Designing a minibinder against a PadR family regulator

The target is a PadR family transcriptional regulator from Bacillota: MSYSDSPMTEAMYYILLALMNPNHGYQLMALIDQVSKGRIKMGPGTLYGVLTRLQKDELIVIVNDDGRRKTYAITEDGKAALKTEYKRLKDMIKDGSLLEERQ

The starting binder is: SEEQIKIAKVFKEVIEEYLEKREEYPSTAAAAKVIHSKVKKKLEERGFSEDEYRDLMQQLVIVLGTPPEEFEEALEDFVEWGKKEIKELENQ

The two are predicted to dock like this:
Amino acid sequence: MSYSDSPMTEAMYYILLALMNPNHGYQLMALIDQVSKGRIKMGPGTLYGVLTRLQKDELIVIVNDDGRRKTYAITEDGKAALKTEYKRLKDMIKDGSLLEERQ
Amino acid sequence: SEEQIKIAKVFKEVIEEYLEKREEYPSTAAAAKVIHSKVKKKLEERGFSEDEYRDLMQQLVIVLGTPPEEFEEALEDFVEWGKKEIKELENQ
């Protein structure tokens, strides 16, 4: 079992989400900014630090390397981890529904 | 903001110099130490305080820790990211 006991970080979540389609590192920064509507401003240090960790945890893999650019893709374990975190977040929102009630 | 543009250009200058001469370094760890030292030296020579460049230096330090097989790509992305940041500052 390669799961982490810790909750997925916000950076990990958005990188995995962006890698549902294979892409290279630089484009991920632009894509994450767009998807998050500016809430997530990911710098290159954060990006490459998280990519290294996700590779080590086998949640992503390099699927192409032309000597200058590496293309990353999410693995089946990465998809499973992403879906688990999505469900966790949905459950937390549902549990917090009293915050939306007028009381 | 003018200071942040000047600071970003120091990082770009040093990194581009490294990328041009990368075969002169025995390892990416050796290159990382030189890049860090040159950036710090140039920023100090130009009178910038640590508070002014702290955030950009923190990003660089993490990039400099990138494994060898991704090291040059990460540095190129740092430079391209910096160019975008400069352009955004100029539009303010």

All structures and binding outcomes here are computed predictions that have not been checked by experiment.

1. What does Q59M do in the binder's third helix? The design ranks worse, so the starting sequence remains the working design. Gln59 lies against target Gly43 and hydrogen-bonds to the backbone of Gly45 and Thr46. Methionine cannot supply those side-chain bonds, which may be why the variant has no reliable placement.

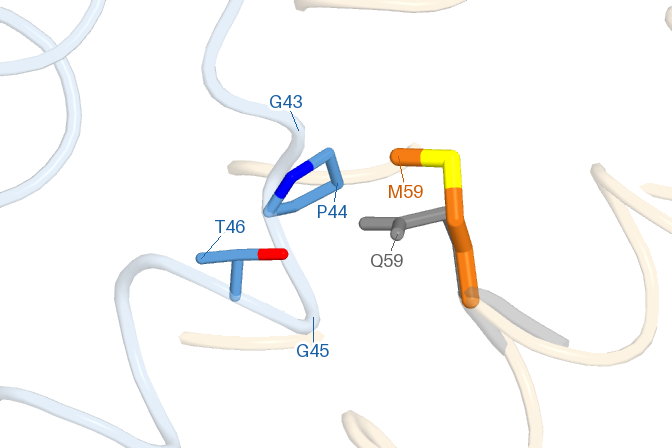
Q59M, overlaid on the earlier pose near target Gly43 to Thr46, with the old side chain gray, the new one orange and target residues blue. These views use one predicted model apiece and draw its polar contacts as dashes; the text follows the consensus of the predictions, so the two can differ.

2. How does this round's change, E73Y in the fourth helix, fare? It ranks worse and is dropped. Glu73 forms salt bridges with target Arg69 and Lys70 and hydrogen-bonds to the Lys70 backbone. With tyrosine, which is bulkier and uncharged, the binding pose becomes uncertain.

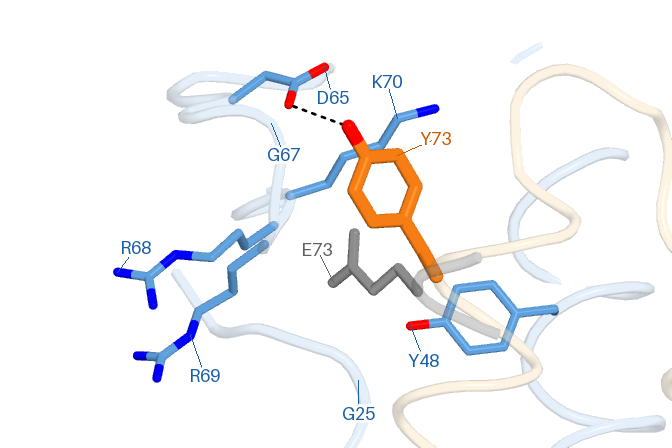
E73Y beside target Tyr48, Arg68, Arg69 and Lys70.

3. What happens when E80K reverses a charge on the same helix? The modelled interface improves, and Lys80 joins the working design. Both side chains rest against target Tyr26, so the contacts leave the gain unexplained, though lysine might suit a surface rich in electrons such as this ring.

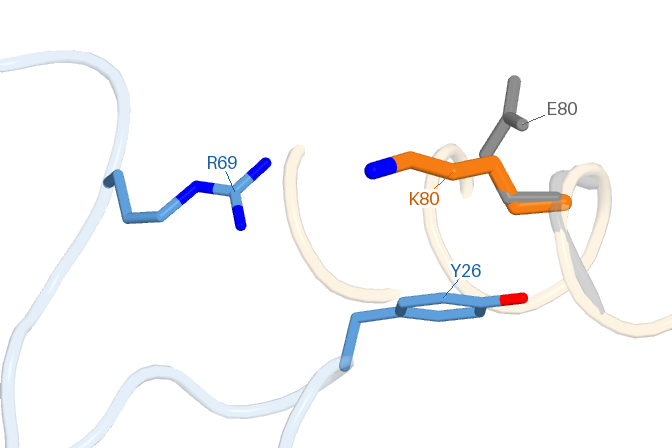
E80K with target Tyr26 and Arg69.

4. With Lys80 in place, what does E73Y do? It ranks far worse and is discarded. Here Glu73 touches target Arg69 and bonds to the Lys70 backbone, while the tyrosine variant again finds no dependable pose. A ring may be too bulky beside this target loop.

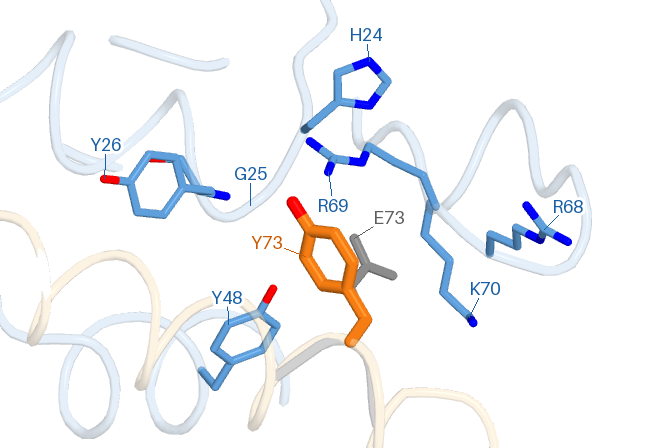
E73Y, overlaid on the earlier pose near target Tyr48, Arg69 and Lys70.

5. How does W81I, further along the fourth helix, turn out? The modelled interaction gets much weaker, so tryptophan stays. Trp81 covers target Met29, Gly43 and Pro44. Isoleucine is also hydrophobic but probably cannot span that patch, and the model no longer places the binder with confidence.

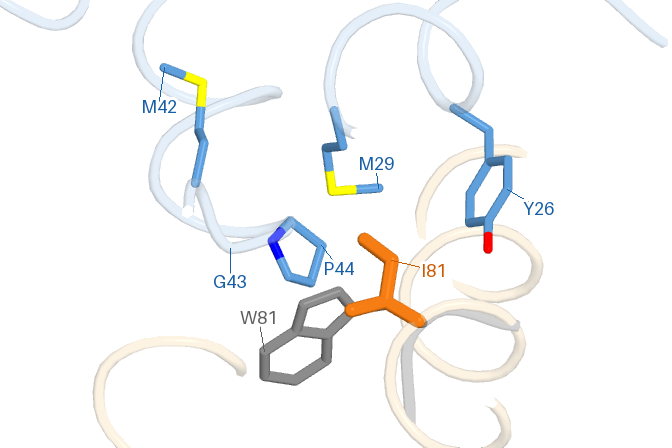
W81I, overlaid on the earlier pose near target Met29, Gly43 and Pro44.

6. What follows from shortening a side chain with D77S? The modelled interface deteriorates sharply, and the change is rejected. Asp77 nestles against target Tyr26 and Tyr48, hydrogen-bonding to the backbone of the former and to the latter's side chain. Serine likely cannot bridge them, and the pose is left in doubt.

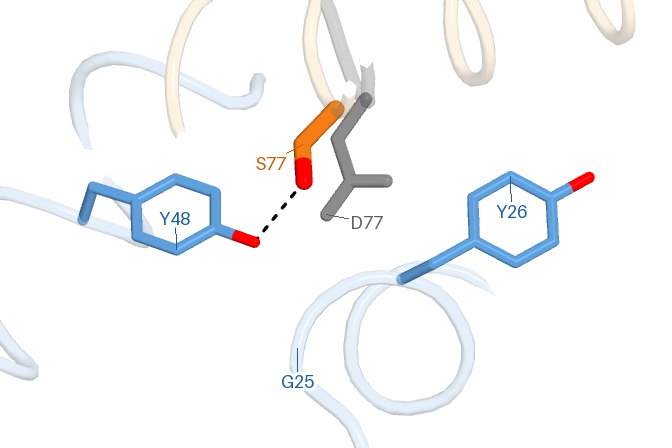
D77S with target Gly25, Tyr26 and Tyr48.

7. What about T66V, in the loop between the third and fourth helices? This ranks better, and Val66 is carried forward. Both residues only graze target Tyr48, and binder Glu70 loses its hydrogen bond to target Tyr72. The contacts offer no clear explanation, although swapping a hydroxyl for a methyl may suit the aromatic neighbour.

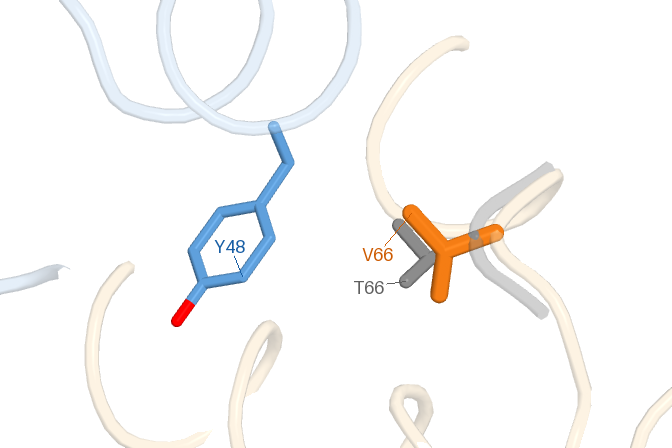
T66V beside target Tyr48.

8. Where does the charge reversal E69K lead? It leads to a far worse ranking, and Glu69 is retained. That residue hydrogen-bonds to target Lys70 through its backbone, which lysine could also do, yet the variant cannot be positioned reliably. Repulsion between the lysines is one possible cause.

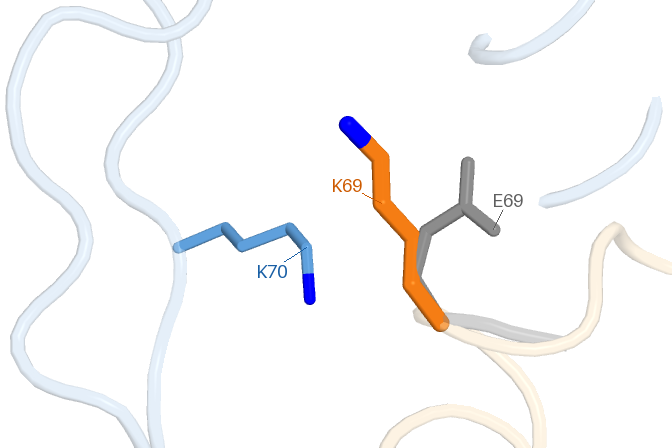
E69K, overlaid on the earlier pose near target Lys70.

9. What is the effect of removing a methyl group with A74G? The modelled interaction becomes much weaker, and the working design keeps alanine. Ala74 sits against target Tyr48. Glycine gives up that methyl and may loosen the helix, either of which could explain its uncertain pose.

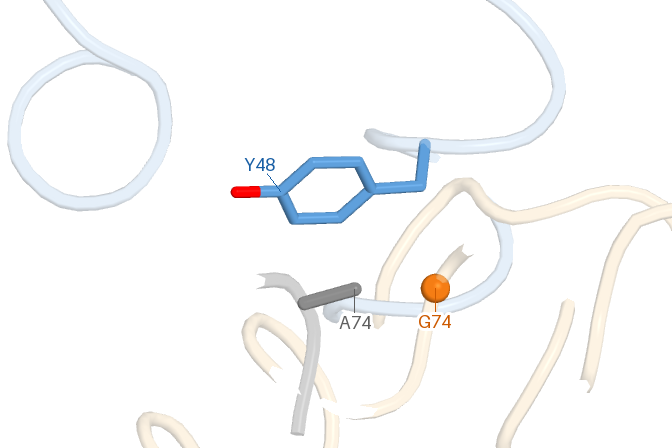
A74G, overlaid on the earlier pose near target Tyr48.

10. How do I62P and E70M, in the third and fourth helices, perform together? The pair ranks far better, and both enter the working design. Pro62 touches target Gly45 as isoleucine did. Glu70 hydrogen-bonded to target Gln55 and leaned on Lys70, whereas Met70 settles against Leu51, Gln55 and Tyr72, a plausible home for a flexible hydrophobic chain.

Elsewhere, binder Pro67 meets target Thr52, and binder Gln59 trades its bonds to target Thr46 for a backbone-to-backbone bond with Gly45. Binder Glu73 loses its salt bridge to target Lys70, and binder Arg22 approaches target Arg68. Neither change can be credited alone.

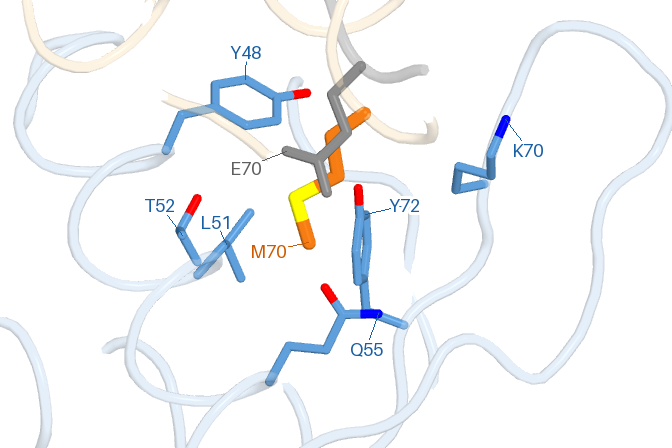
E70M among target residues including Leu51, Gln55, Lys70 and Tyr72.

11. What comes of lengthening the loop side chain with V66I? The modelled interface deteriorates greatly, so valine stays. Val66 now rests against target Tyr48, as does isoleucine, and binder Arg22 moves away from target Arg68. These contacts do not account for the drop, but the space may be too tight for another carbon.

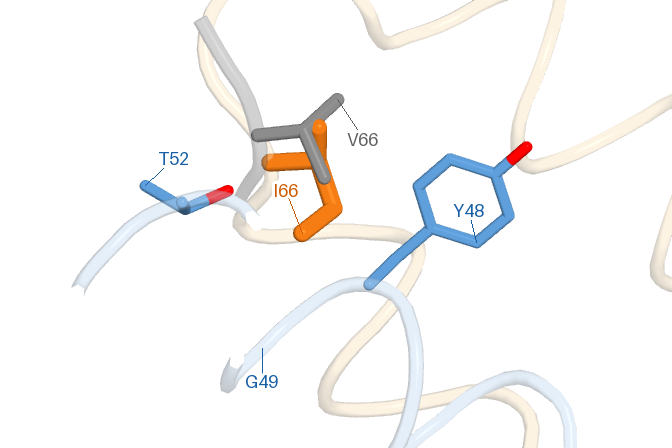
V66I with target Tyr48, Gly49 and Thr52.

12. How does the fourth helix respond to E69F with F78L? The design ranks far worse, and neither change is kept. Phe69 preserves the backbone bond to target Lys70 and adds contact with Gln55, Ile62 and the lysine itself. Leu78 touches target Pro44 as phenylalanine did. Despite the added contact, binder Gln59 loses its backbone-to-backbone bond with target Gly45, and binder Glu73 its bond to target Tyr48. Either change could be responsible.

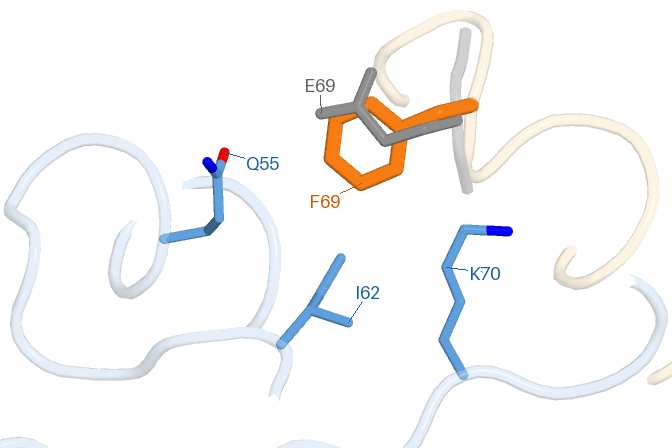
E69F with target Gln55, Ile62 and Lys70.

13. And if E69D is paired with A74G? The modelled interaction is much weaker, and both are dropped. Binder Glu69 and Ala74 normally meet target Lys70 and Tyr48 respectively, but this variant has no trustworthy pose. Since A74G was damaging alone, the round says little about aspartate.

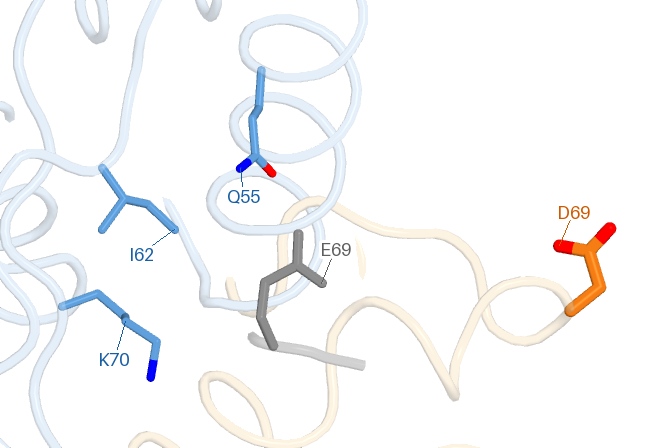
E69D, overlaid on the earlier pose near target Gln55, Ile62 and Lys70.

14. What does R22E, in the first helix, bring? The ranking is about the same, and the working design keeps arginine. Arg22 lies near the similarly charged target Arg68, while glutamate makes no lasting target contact, and binder Glu73 loses its bond to target Tyr48. Removing an apparent repulsion need not yield a gain.

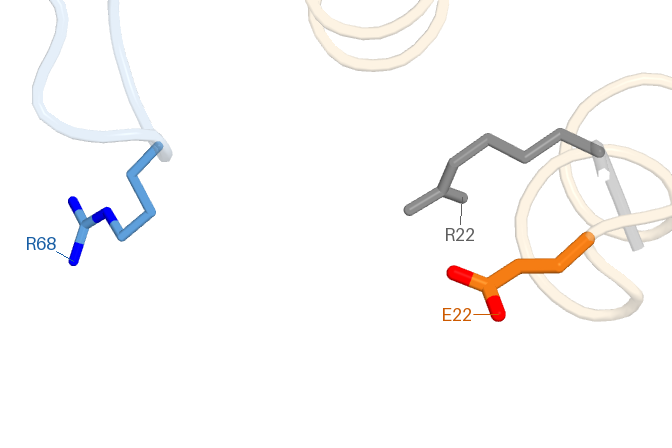
R22E with target Arg68.

15. How do V66P and E76L fare together? They rank far worse and are set aside. Val66 contacts target Tyr48, and Glu76 forms a salt bridge with target Arg68. Proline constrains the loop and leucine cannot pair with a charge, so either might explain why the binder's position becomes unclear.

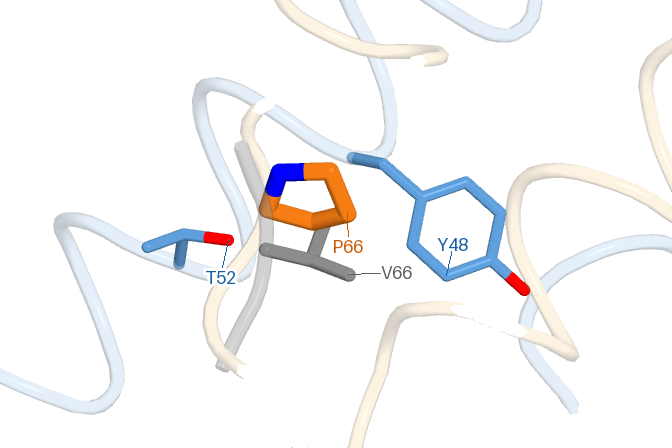
V66P, overlaid on the earlier pose near target Tyr48 and Thr52.

16. What results from combining M70D and A74Q? The modelled interface deteriorates markedly, so neither is adopted. Asp70 gains a salt bridge to target Lys70 but gives up methionine's contacts with Leu51, Gln55 and Tyr72. Gln74 still touches target Tyr48, while binder Pro67 leaves target Thr52. Lost hydrophobic contact and crowding at position 74 are both plausible causes.

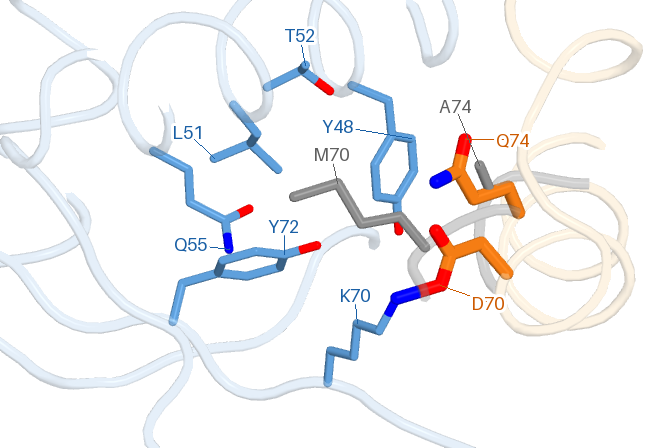
M70D and A74Q with target residues including Tyr48, Leu51, Gln55, Lys70 and Tyr72.

17. What happens when E73Q neutralizes a charge? The ranking is essentially unchanged, and Glu73 stays. Glutamine loses the salt bridge to target Arg69 and the hydrogen bond to Tyr48, but still lies along Arg69 and Lys70 and bonds to the Lys70 backbone. Binder Val63 also reaches target Tyr48. Set beside the tyrosine results, this suggests that shape and backbone bonding matter more here than charge.

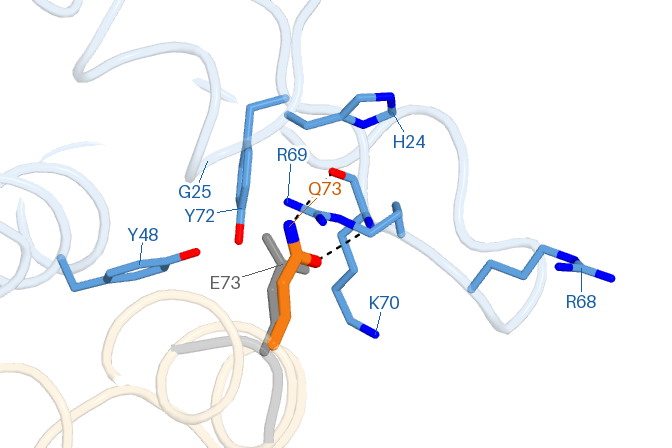
E73Q with target residues including Tyr48, Arg69 and Lys70.

18. What does the longer side chain of A74R do? The modelled interaction gets far weaker, and alanine remains. The variant has no well-defined pose to replace the fit of Ala74 against target Tyr48. With glycine also faring badly, the site seems to need a side chain, but only a small one.

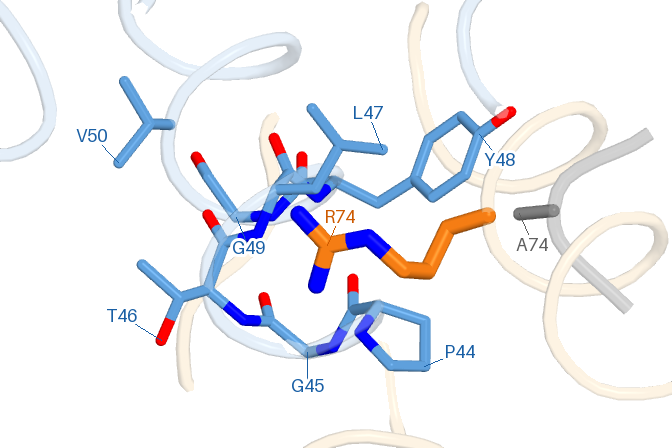
A74R, overlaid on the earlier pose near target Pro44 to Val50.

19. How does A74V turn out alongside K80Y? The pair ranks far worse and is not kept. Ala74 and Lys80 lie against target Tyr48 and Tyr26 respectively, and with both replaced the binder's placement is unreliable. Crowding by valine would fit the other results at position 74, but tyrosine could contribute too.

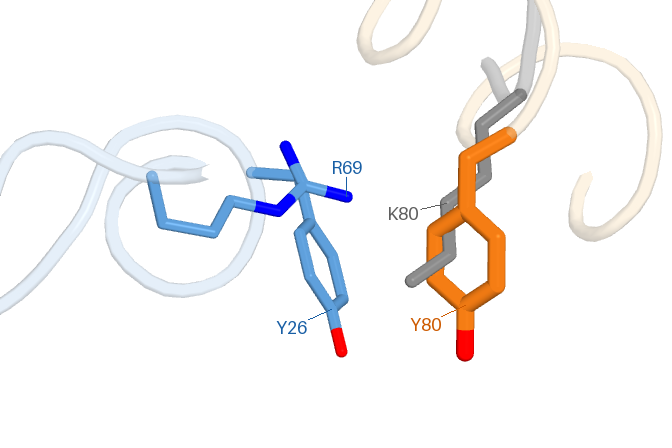
K80Y with target Tyr26 and Arg69.

The best design is the one from round 10, carrying I62P, T66V, E70M and E80K. It ranks far better than the start and has a confidently predicted interface.

Its sequence is: SEEQIKIAKVFKEVIEEYLEKREEYPSTAAAAKVIHSKVKKKLEERGFSEDEYRDLMQQLVPVLGVPPEMFEEALEDFVKWGKKEIKELENQ

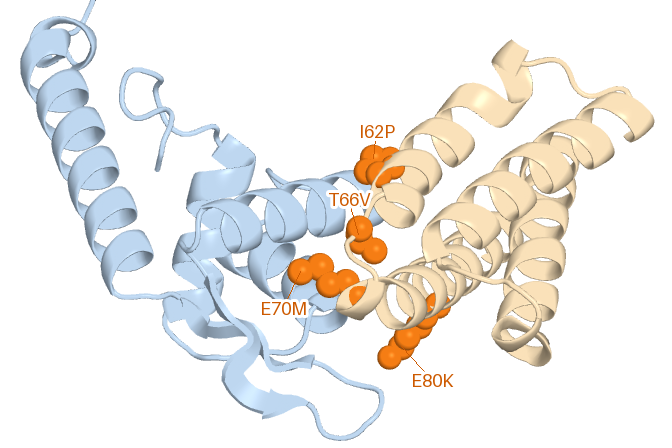
The final complex, with the target pale blue, the binder pale orange and the side chains that differ from the start as orange spheres.

The predictions favor an interface carried by the binder's third and fourth helices and their connecting loop. Around target Tyr48, they prefer a close fit: alanine at binder position 74, valine at 66, and an aspartate at 77 that also bonds to the target Tyr26 backbone. Beside that tyrosine, lysine at binder position 80 does better than glutamate.

Along the target stretch from Gly43 to Gly45, the models favor a hydrogen-bonding glutamine at binder position 59 and a broad tryptophan at 81, which also reaches target Met29. Hydrophobic Met70 on the binder fits against target Leu51, Gln55 and Tyr72, though its benefit appears only together with Pro62.

Facing target Arg68, Arg69 and Lys70, the preferred design keeps glutamates at binder positions 69, 72, 73 and 76, although glutamine serves about as well at 73. The predictions argue against lysine at 69, tyrosine at 73, isoleucine at 66 or 81, methionine at 59, serine at 77, and either removing or greatly enlarging the side chain at 74.